# Tuning a minibinder against a SnoaL-like protein

The target is a SnoaL-like domain-containing protein from Actinomycetes, possibly just one domain of it.

Target sequence: MDSAKITQLVHHRAAAVSAKDAAAIVASNGPTIVEYNLAPPLRQPSAGRDPVPLEKWLATFEGPMSMQVTDLEVTVDGEVAFTTSLNCLTATPAGSTESFSLWFRATLGLRKTSGEWQVVHSHESVPFDMDGTFQASINLHP

Starting binder, 66 residues: MKVKNIQIVDENSLVAVTEDNKIFDVEGEGAIVIDDGKVKLLEPVELEDGSVFYQDEDGDFWIEEA

Predicted complex (target, then binder):
Amino acid sequence: MDSAKITQLVHHRAAAVSAKDAAAIVASNGPTIVEYNLAPPLRQPSAGRDPVPLEKWLATFEGPMSMQVTDLEVTVDGEVAFTTSLNCLTATPAGSTESFSLWFRATLGLRKTSGEWQVVHSHESVPFDMDGTFQASINLHP
Amino acid sequence: MKVKNIQIVDENSLVAVTEDNKIFDVEGEGAIVIDDGKVKLLEPVELEDGSVFYQDEDGDFWIEEA
């Protein structure tokens, strides 16, 4: 079933983050991908399956790392799909003794190409305060 | 090797990550119990490569590689 294959894909990508395995993370990407990450710029340059940018990001952390996917919903229509989830990244910045946990919203856009589901869009976000401070809401929990 | 992370895929399967950053797909129909989002193994699960996924007395998970 397409939904089951996409569910496996999403959880395998999260496991690859926990393994700090950039090649495994990007393995499910299409040749190009539109990425809207938590950090600037507004749109990341497409790296497709090139793991190097993600290796650089992973190198900014030391010690234990995990990515958890919760509240996963998969919607499939023909050869197009999208997922929604609430994810938690736990990591320790390099040079720090303290880890952090960050809950964020995640959406993946997928296309089936030659019988294979590939990630062609990734969108990650946190809310921000609408009280004039415009601070990112980094302490929310499900 | 000790497992540091588990992604629950469905009622019969999960993805395990070991402390040396290896990724193992586990299919354990009848051996995996998920209760309140927590995994419990009723018995060790042999993987396709001959590795064994098991749970110790403290509740920790391990992969014994083939």

The target's site combines a helical surface, running from T7 to A19 and rich in histidine and alanine, with a neighboring loop and strand, P64 to V69. The binder meets it with three strands. On the first, binder K4, Q7 and I8 make hydrogen bonds, while N5 and V9 rest against the helix. The second lays V15 and V17 over target A15. The third brings N21 and I23 to the target's alanines and D25 to its H12.

All structures and binding effects here are model predictions, not experimental findings. Each round mutates the incumbent, the best design so far, and is judged against it.

## Round 1: N5F

With N5F, predicted binding suffers badly. Binder N5, on the first strand, rests against target S18, but with phenylalanine the model finds no reliable bound arrangement. A bulky, nonpolar ring probably fits this polar spot poorly. The starting design stays.

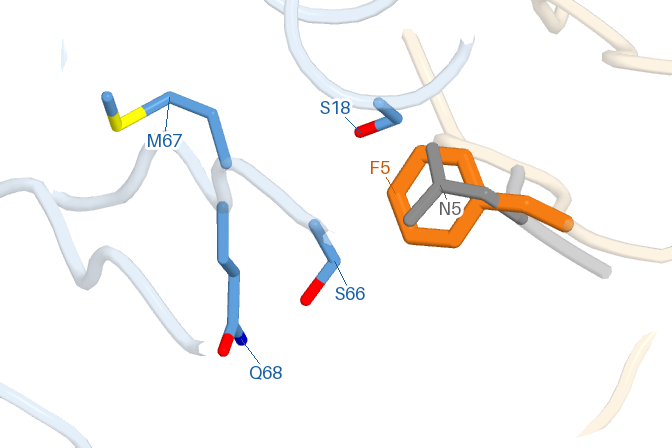
N5F beside target S18, S66, M67 and Q68, with the old side chain gray, the new one orange and target residues blue. In every panel, a dashed line is a polar contact in that particular model; the text goes by what most predictions agree on, which may be fewer bonds.

## Round 2: K4R

The K4R binder is predicted to bind more tightly. Lysine hydrogen-bonds to the backbone of target S18. Arginine keeps that bond, adds one to the backbone of target M65 and lies against P64, suggesting that its broad guanidinium group can bridge helix and loop. Nearby, binder N5 trades its packing on target S18 for a hydrogen bond to S66, and binder Q7 loses some packing. K4R is carried forward.

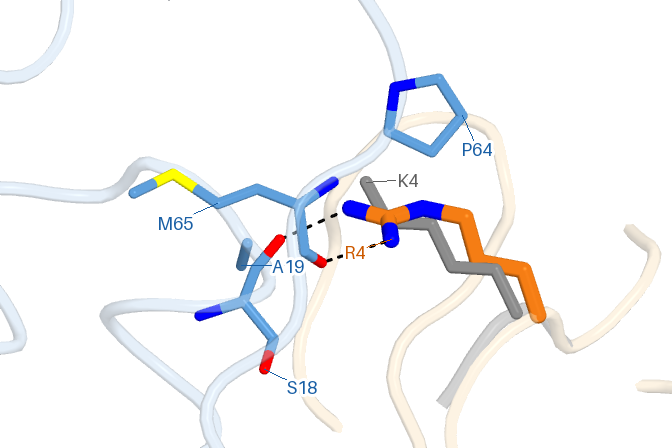
K4R with target S18, A19, P64 and M65.

## Round 3: N5D

The computed effect of N5D on binding is favorable. Where asparagine bonds only to target S66, aspartate bonds to S18, S66 and Q68 and also touches S18 closely. A carboxylate plausibly suits this cluster of hydroxyl and amide donors. Binder I6 also gains a backbone hydrogen bond to target Q68, and binder Q7 gains packing on target H11 and a bond to the M67 backbone. The incumbent becomes K4R/N5D.

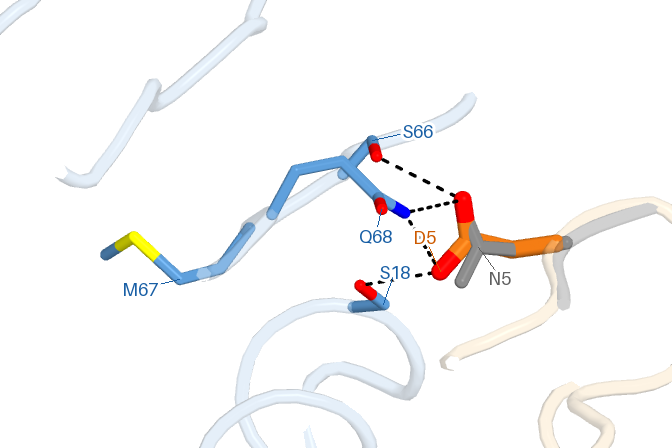
N5D among target S18, S66, M67 and Q68.

## Round 4: D25G

With D25G, the modelled association deteriorates sharply. Binder D25, on the third strand, hydrogen-bonds to target Q8 and H12, and the glycine variant has no dependable pose. Losing that anchor is a likely cause, though glycine may also loosen the strand. D25 is retained.

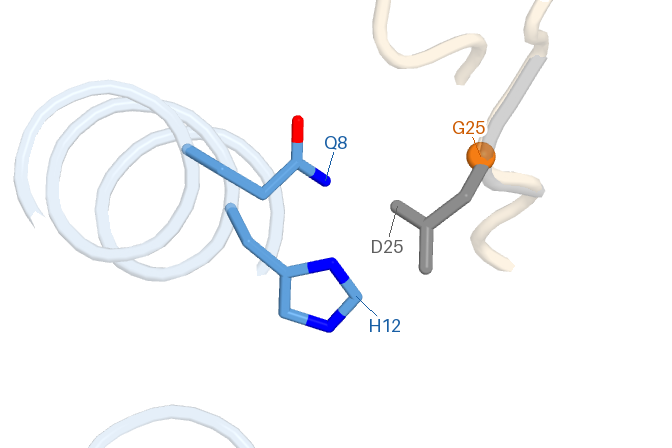
D25G near target Q8 and H12, with the variant laid onto the earlier design's pose.

## Round 5: D5P

Consider D5P, which greatly worsens predicted binding. The aspartate's bonds to target S18, S66 and Q68 give way to a complex the model cannot place with confidence. Proline has no polar side chain to offer, and its ring may distort the strand. The mutation is dropped.

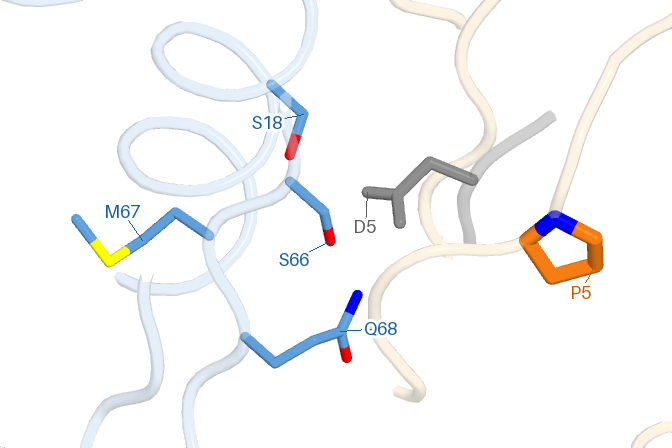
D5P near target S18, S66, M67 and Q68, with the variant laid onto the earlier design's pose.

## Round 6: G37N

The predicted outcome of G37N is essentially no change. This binder loop position makes no lasting contact with the target as either glycine or asparagine. The incumbent stands.

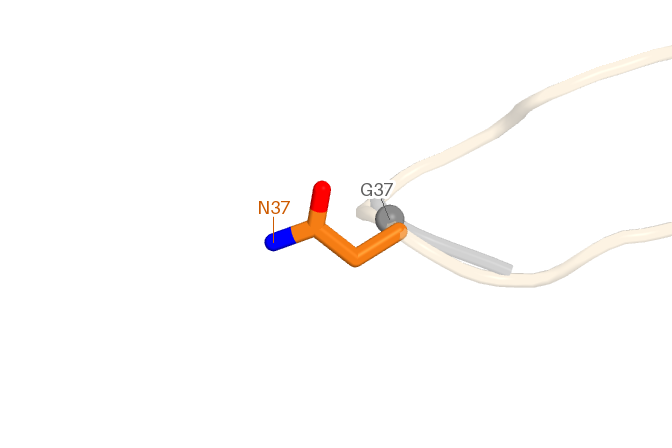
G37N, with no target residue close enough to draw.

## Round 7: I23Q

As for I23Q, computed binding suffers heavily. Binder I23, on the third strand, covers target A15, A16 and A19, whereas glutamine yields no convincing pose. Alanine methyl groups offer an amide no hydrogen bonds, so this patch probably needs a hydrophobic partner. I23 stays.

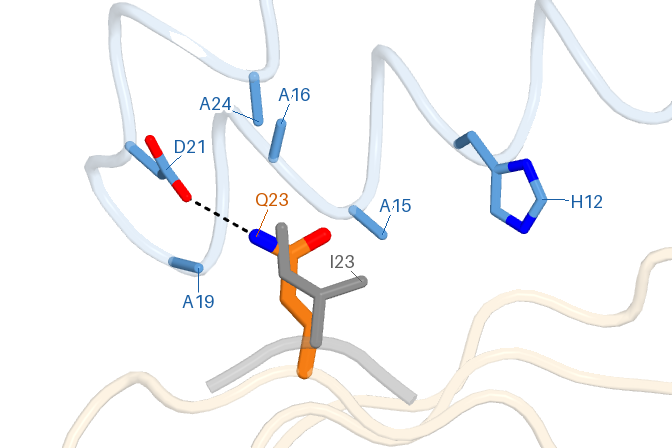
I23Q with target H12, A15, A16, A19, D21 and A24.

## Round 8: L47Y

The L47Y binder is expected to bind far more loosely. Neither residue at this sixth-strand position touches the target consistently. Binder I23 gains contact with target H12 and binder D5 loses its packing on S18, but these shifts do not explain so large a drop. A disturbed binder fold is one possibility. L47 is kept.

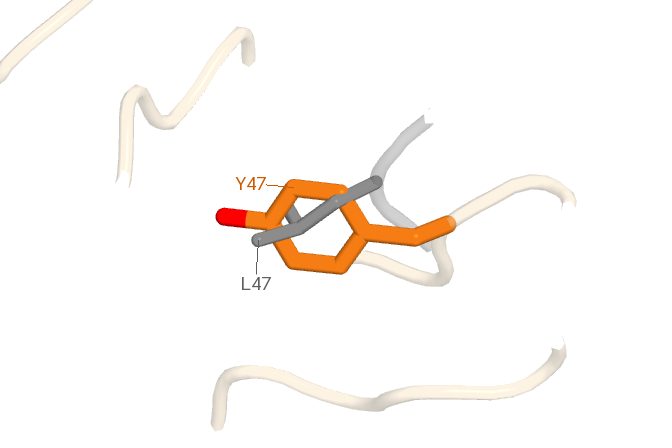
L47Y, with no target residue within drawing range.

## Round 9: V17N

The modelled effect of V17N is strongly unfavorable. Binder V17, on the second strand, sits against target A15, S18 and A19. Asparagine keeps only A15, though it adds a bond to that residue's backbone. Binder R4 also loses its bond to target M65, and binder D5 and Q7 lose some packing. The new bond apparently cannot replace a snug nonpolar fit, and V17 remains.

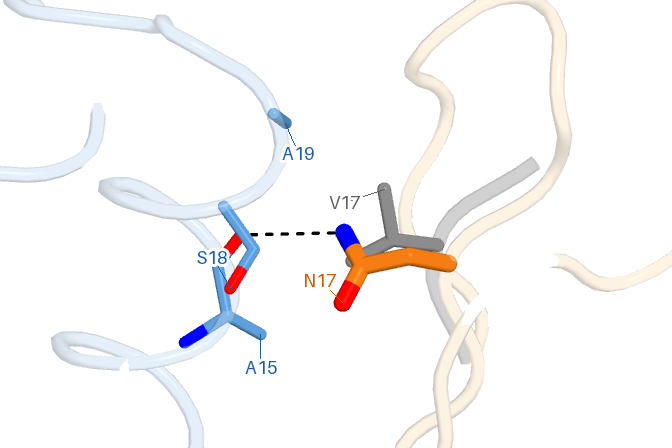
V17N against target A15, S18 and A19.

## Round 10: I8L

With I8L, predicted association weakens. In the incumbent, binder I8 only grazes target H11, and leucine does the same, so the contacts leave the loss unexplained. Isoleucine's greater preference for strands might matter. The mutation is discarded.

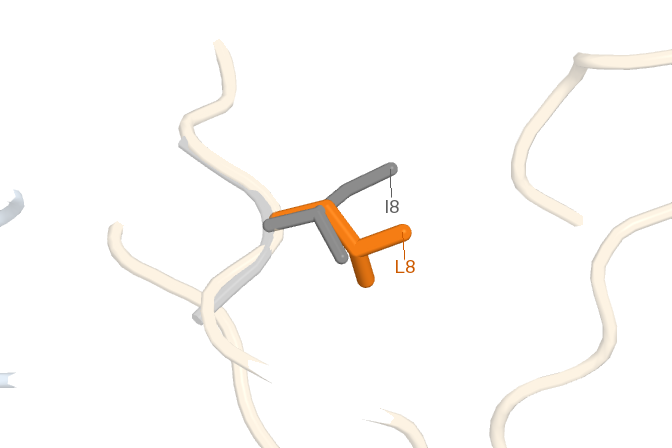
I8L, with no target residue near enough to show.

## Round 11: I23V

Consider I23V, which makes computed binding much worse. Valine touches target H12 and A15 but lacks isoleucine's contacts with A16 and A19. Binder V15 picks up target H12, while binder D5 loses its packing on S18. Taken with I23Q, this suggests that the position needs both hydrophobicity and reach. Isoleucine stays.

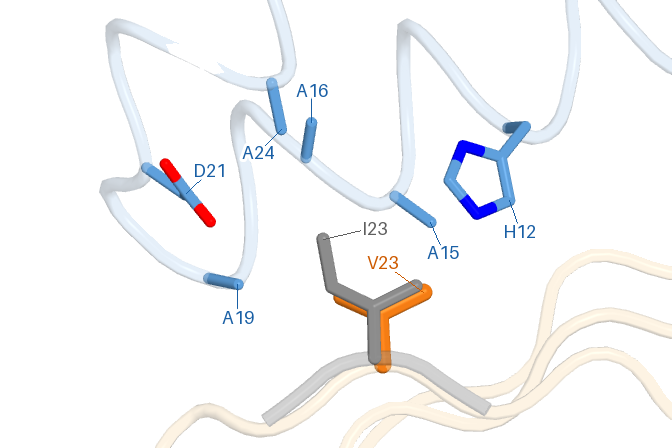
I23V with target H12, A15, A16, A19, D21 and A24.

## Round 12: Q7N

The predicted outcome of Q7N is an improvement. The shorter amide still leans on target H11 and bonds to the M67 backbone, but gives up glutamine's hydrogen bond to H11 and its packing on A15 and Q68. Elsewhere, binder R4, V15 and I23 gain packing on target P64, H11 and H12 respectively, while binder D5 loses its packing on S18. The smaller side chain may let the sheet settle better. The incumbent becomes K4R/N5D/Q7N.

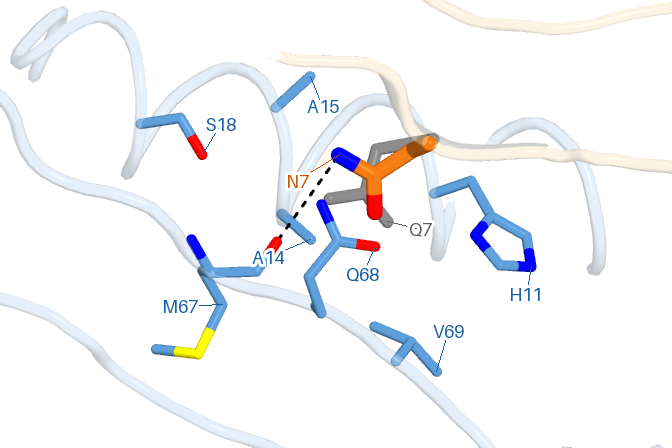
Q7N with target H11, A14, A15, S18, M67, Q68 and V69.

## Round 13: N7S

In the case of N7S, modelled binding suffers. Serine merely brushes target H11, M67 and Q68, losing asparagine's packing and its bond to the M67 backbone. Glutamine and asparagine both make that bond, so serine is probably too short. N7 is retained.

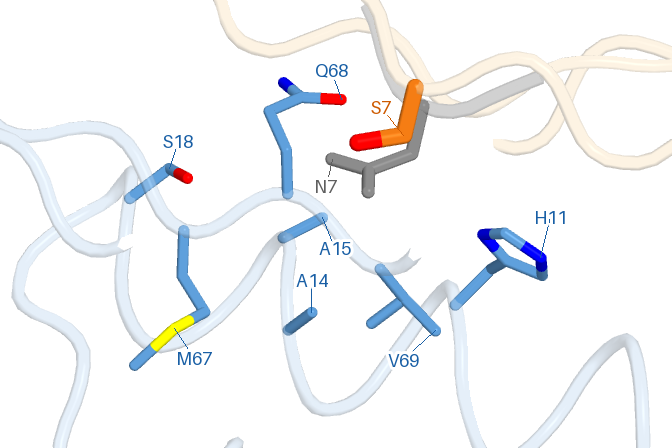
N7S with target H11, A14, A15, S18, M67, Q68 and V69.

## Round 14: V15F

The V15F binder is predicted to bind much like the incumbent. On the second strand, phenylalanine keeps valine's contacts with target H11, H12 and A15 and extends to Q8. Binder D5 regains packing on target S18, but binder N7 swaps target H11 for A15, and binder V9 loses target T7 and Q8. Gains and losses seem to cancel, and V15 stays.

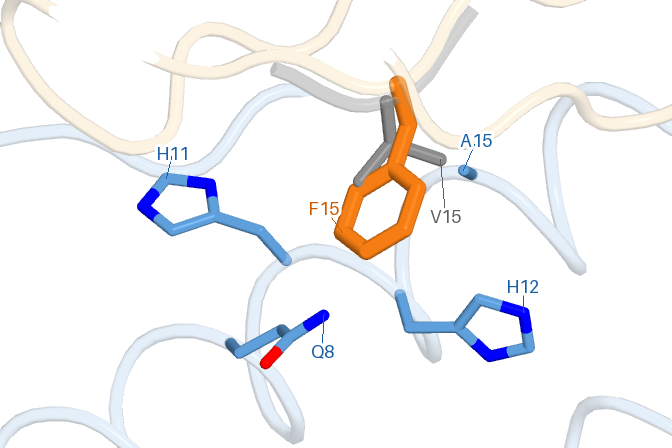
V15F over target Q8, H11, H12 and A15.

## Round 15: D25E

The computed effect of D25E is about neutral. Glutamate preserves the hydrogen bonds to target Q8 and H12 and adds packing on H12, while binder N7 loses its packing on target H11. Alongside D25G, this suggests that the carboxylate matters more than its exact reach. The incumbent is unchanged.

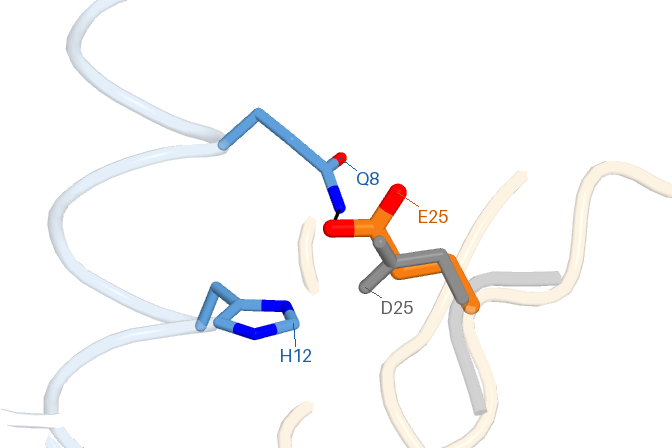
D25E facing target Q8 and H12.

## Round 16: E27M

With E27M, the predicted association holds. Binder E27, on the third strand, only skims target Q8, and methionine makes no persistent contact, so little seems to be at stake. The mutation is not adopted.

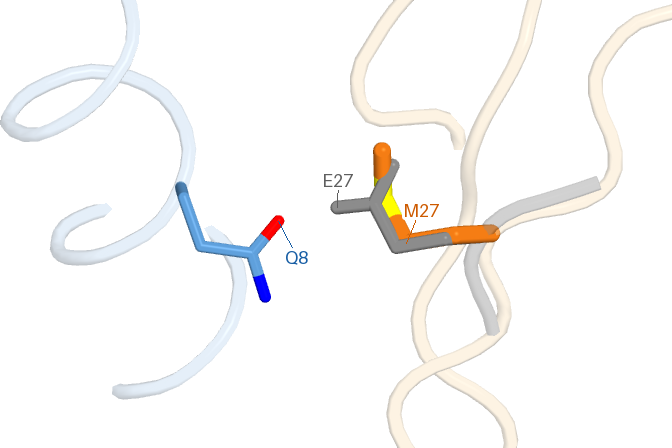
E27M near target Q8.

## Round 17: D5H

Consider D5H, which worsens modelled binding. Histidine bonds to target S18 and S66 and presses against them and Q68, but lacks aspartate's hydrogen bond to Q68. Binder I23 also loses contact with target H12 and A15. The ring may be too bulky to seat the binder as a compact carboxylate does. D5 stays.

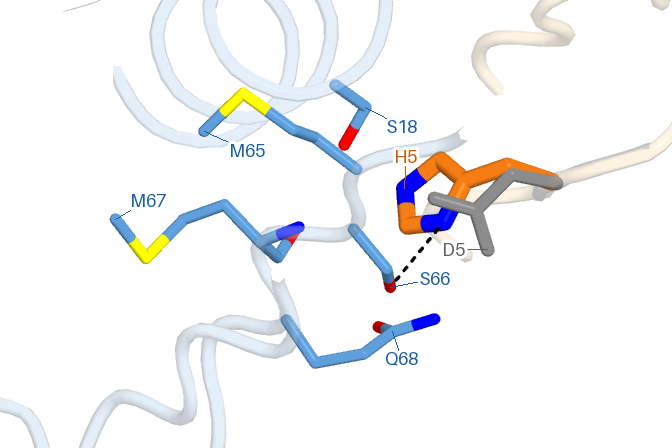
D5H with target S18, M65, S66, M67 and Q68.

## Round 18: R4L

The predicted outcome of R4L is a loss. Arginine's bonds to the target S18 and M65 backbones and its packing on P64 disappear, and leucine finds no stable contact. Binder D5 regains packing on target S18, while binder V9 loses target T7. Backbone carbonyls here appear to need a long hydrogen-bond donor. R4 is kept.

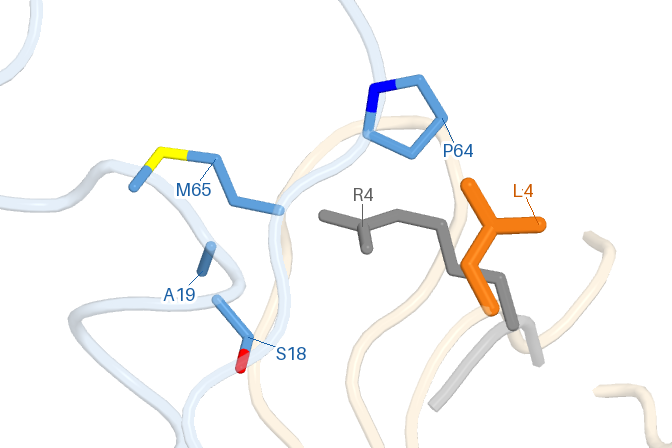
R4L with target S18, A19, P64 and M65.

## What this target wants from a binder

The best design is K4R/N5D/Q7N. It is predicted to bind far better than the start, with a confidently modelled interface.

Final sequence: MKVRDINIVDENSLVAVTEDNKIFDVEGEGAIVIDDGKVKLLEPVELEDGSVFYQDEDGDFWIEEA

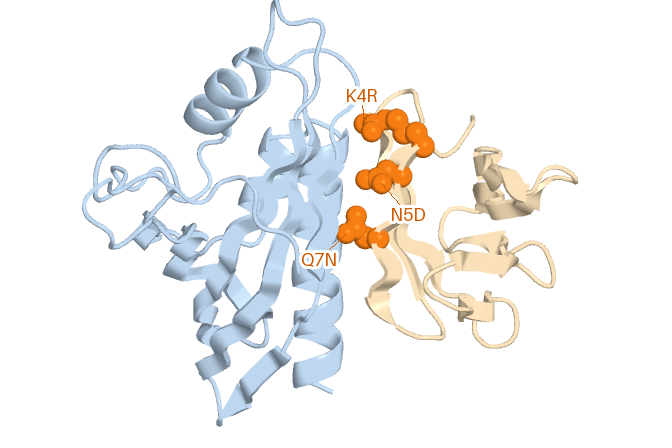
The final complex, with the target pale blue, the binder pale orange and side chains that differ from the start as orange spheres.

On the binder's first strand, the predictions favor well-sized polar side chains. Arginine at 4 links the target S18 and M65 backbones, aspartate at 5 engages S18, S66 and Q68, and asparagine at 7 reaches the M67 backbone. Binder I6 adds a backbone bond to target Q68.

Over the target's alanines, the predictions favor hydrophobic residues, namely valine at binder position 17 and isoleucine at 23. Binder V9 and V15 also cover the helix, and position 15 tolerates phenylalanine. At binder position 25, either aspartate or glutamate serves target Q8 and H12.

The predictions argue against rings at binder position 5, leucine at 4, serine at 7, amides at 17 or 23, valine at 23 and glycine at 25. The changes tried at 27 and 37 make little difference, but I8 and L47 are best kept, even though they have little or no contact with the target.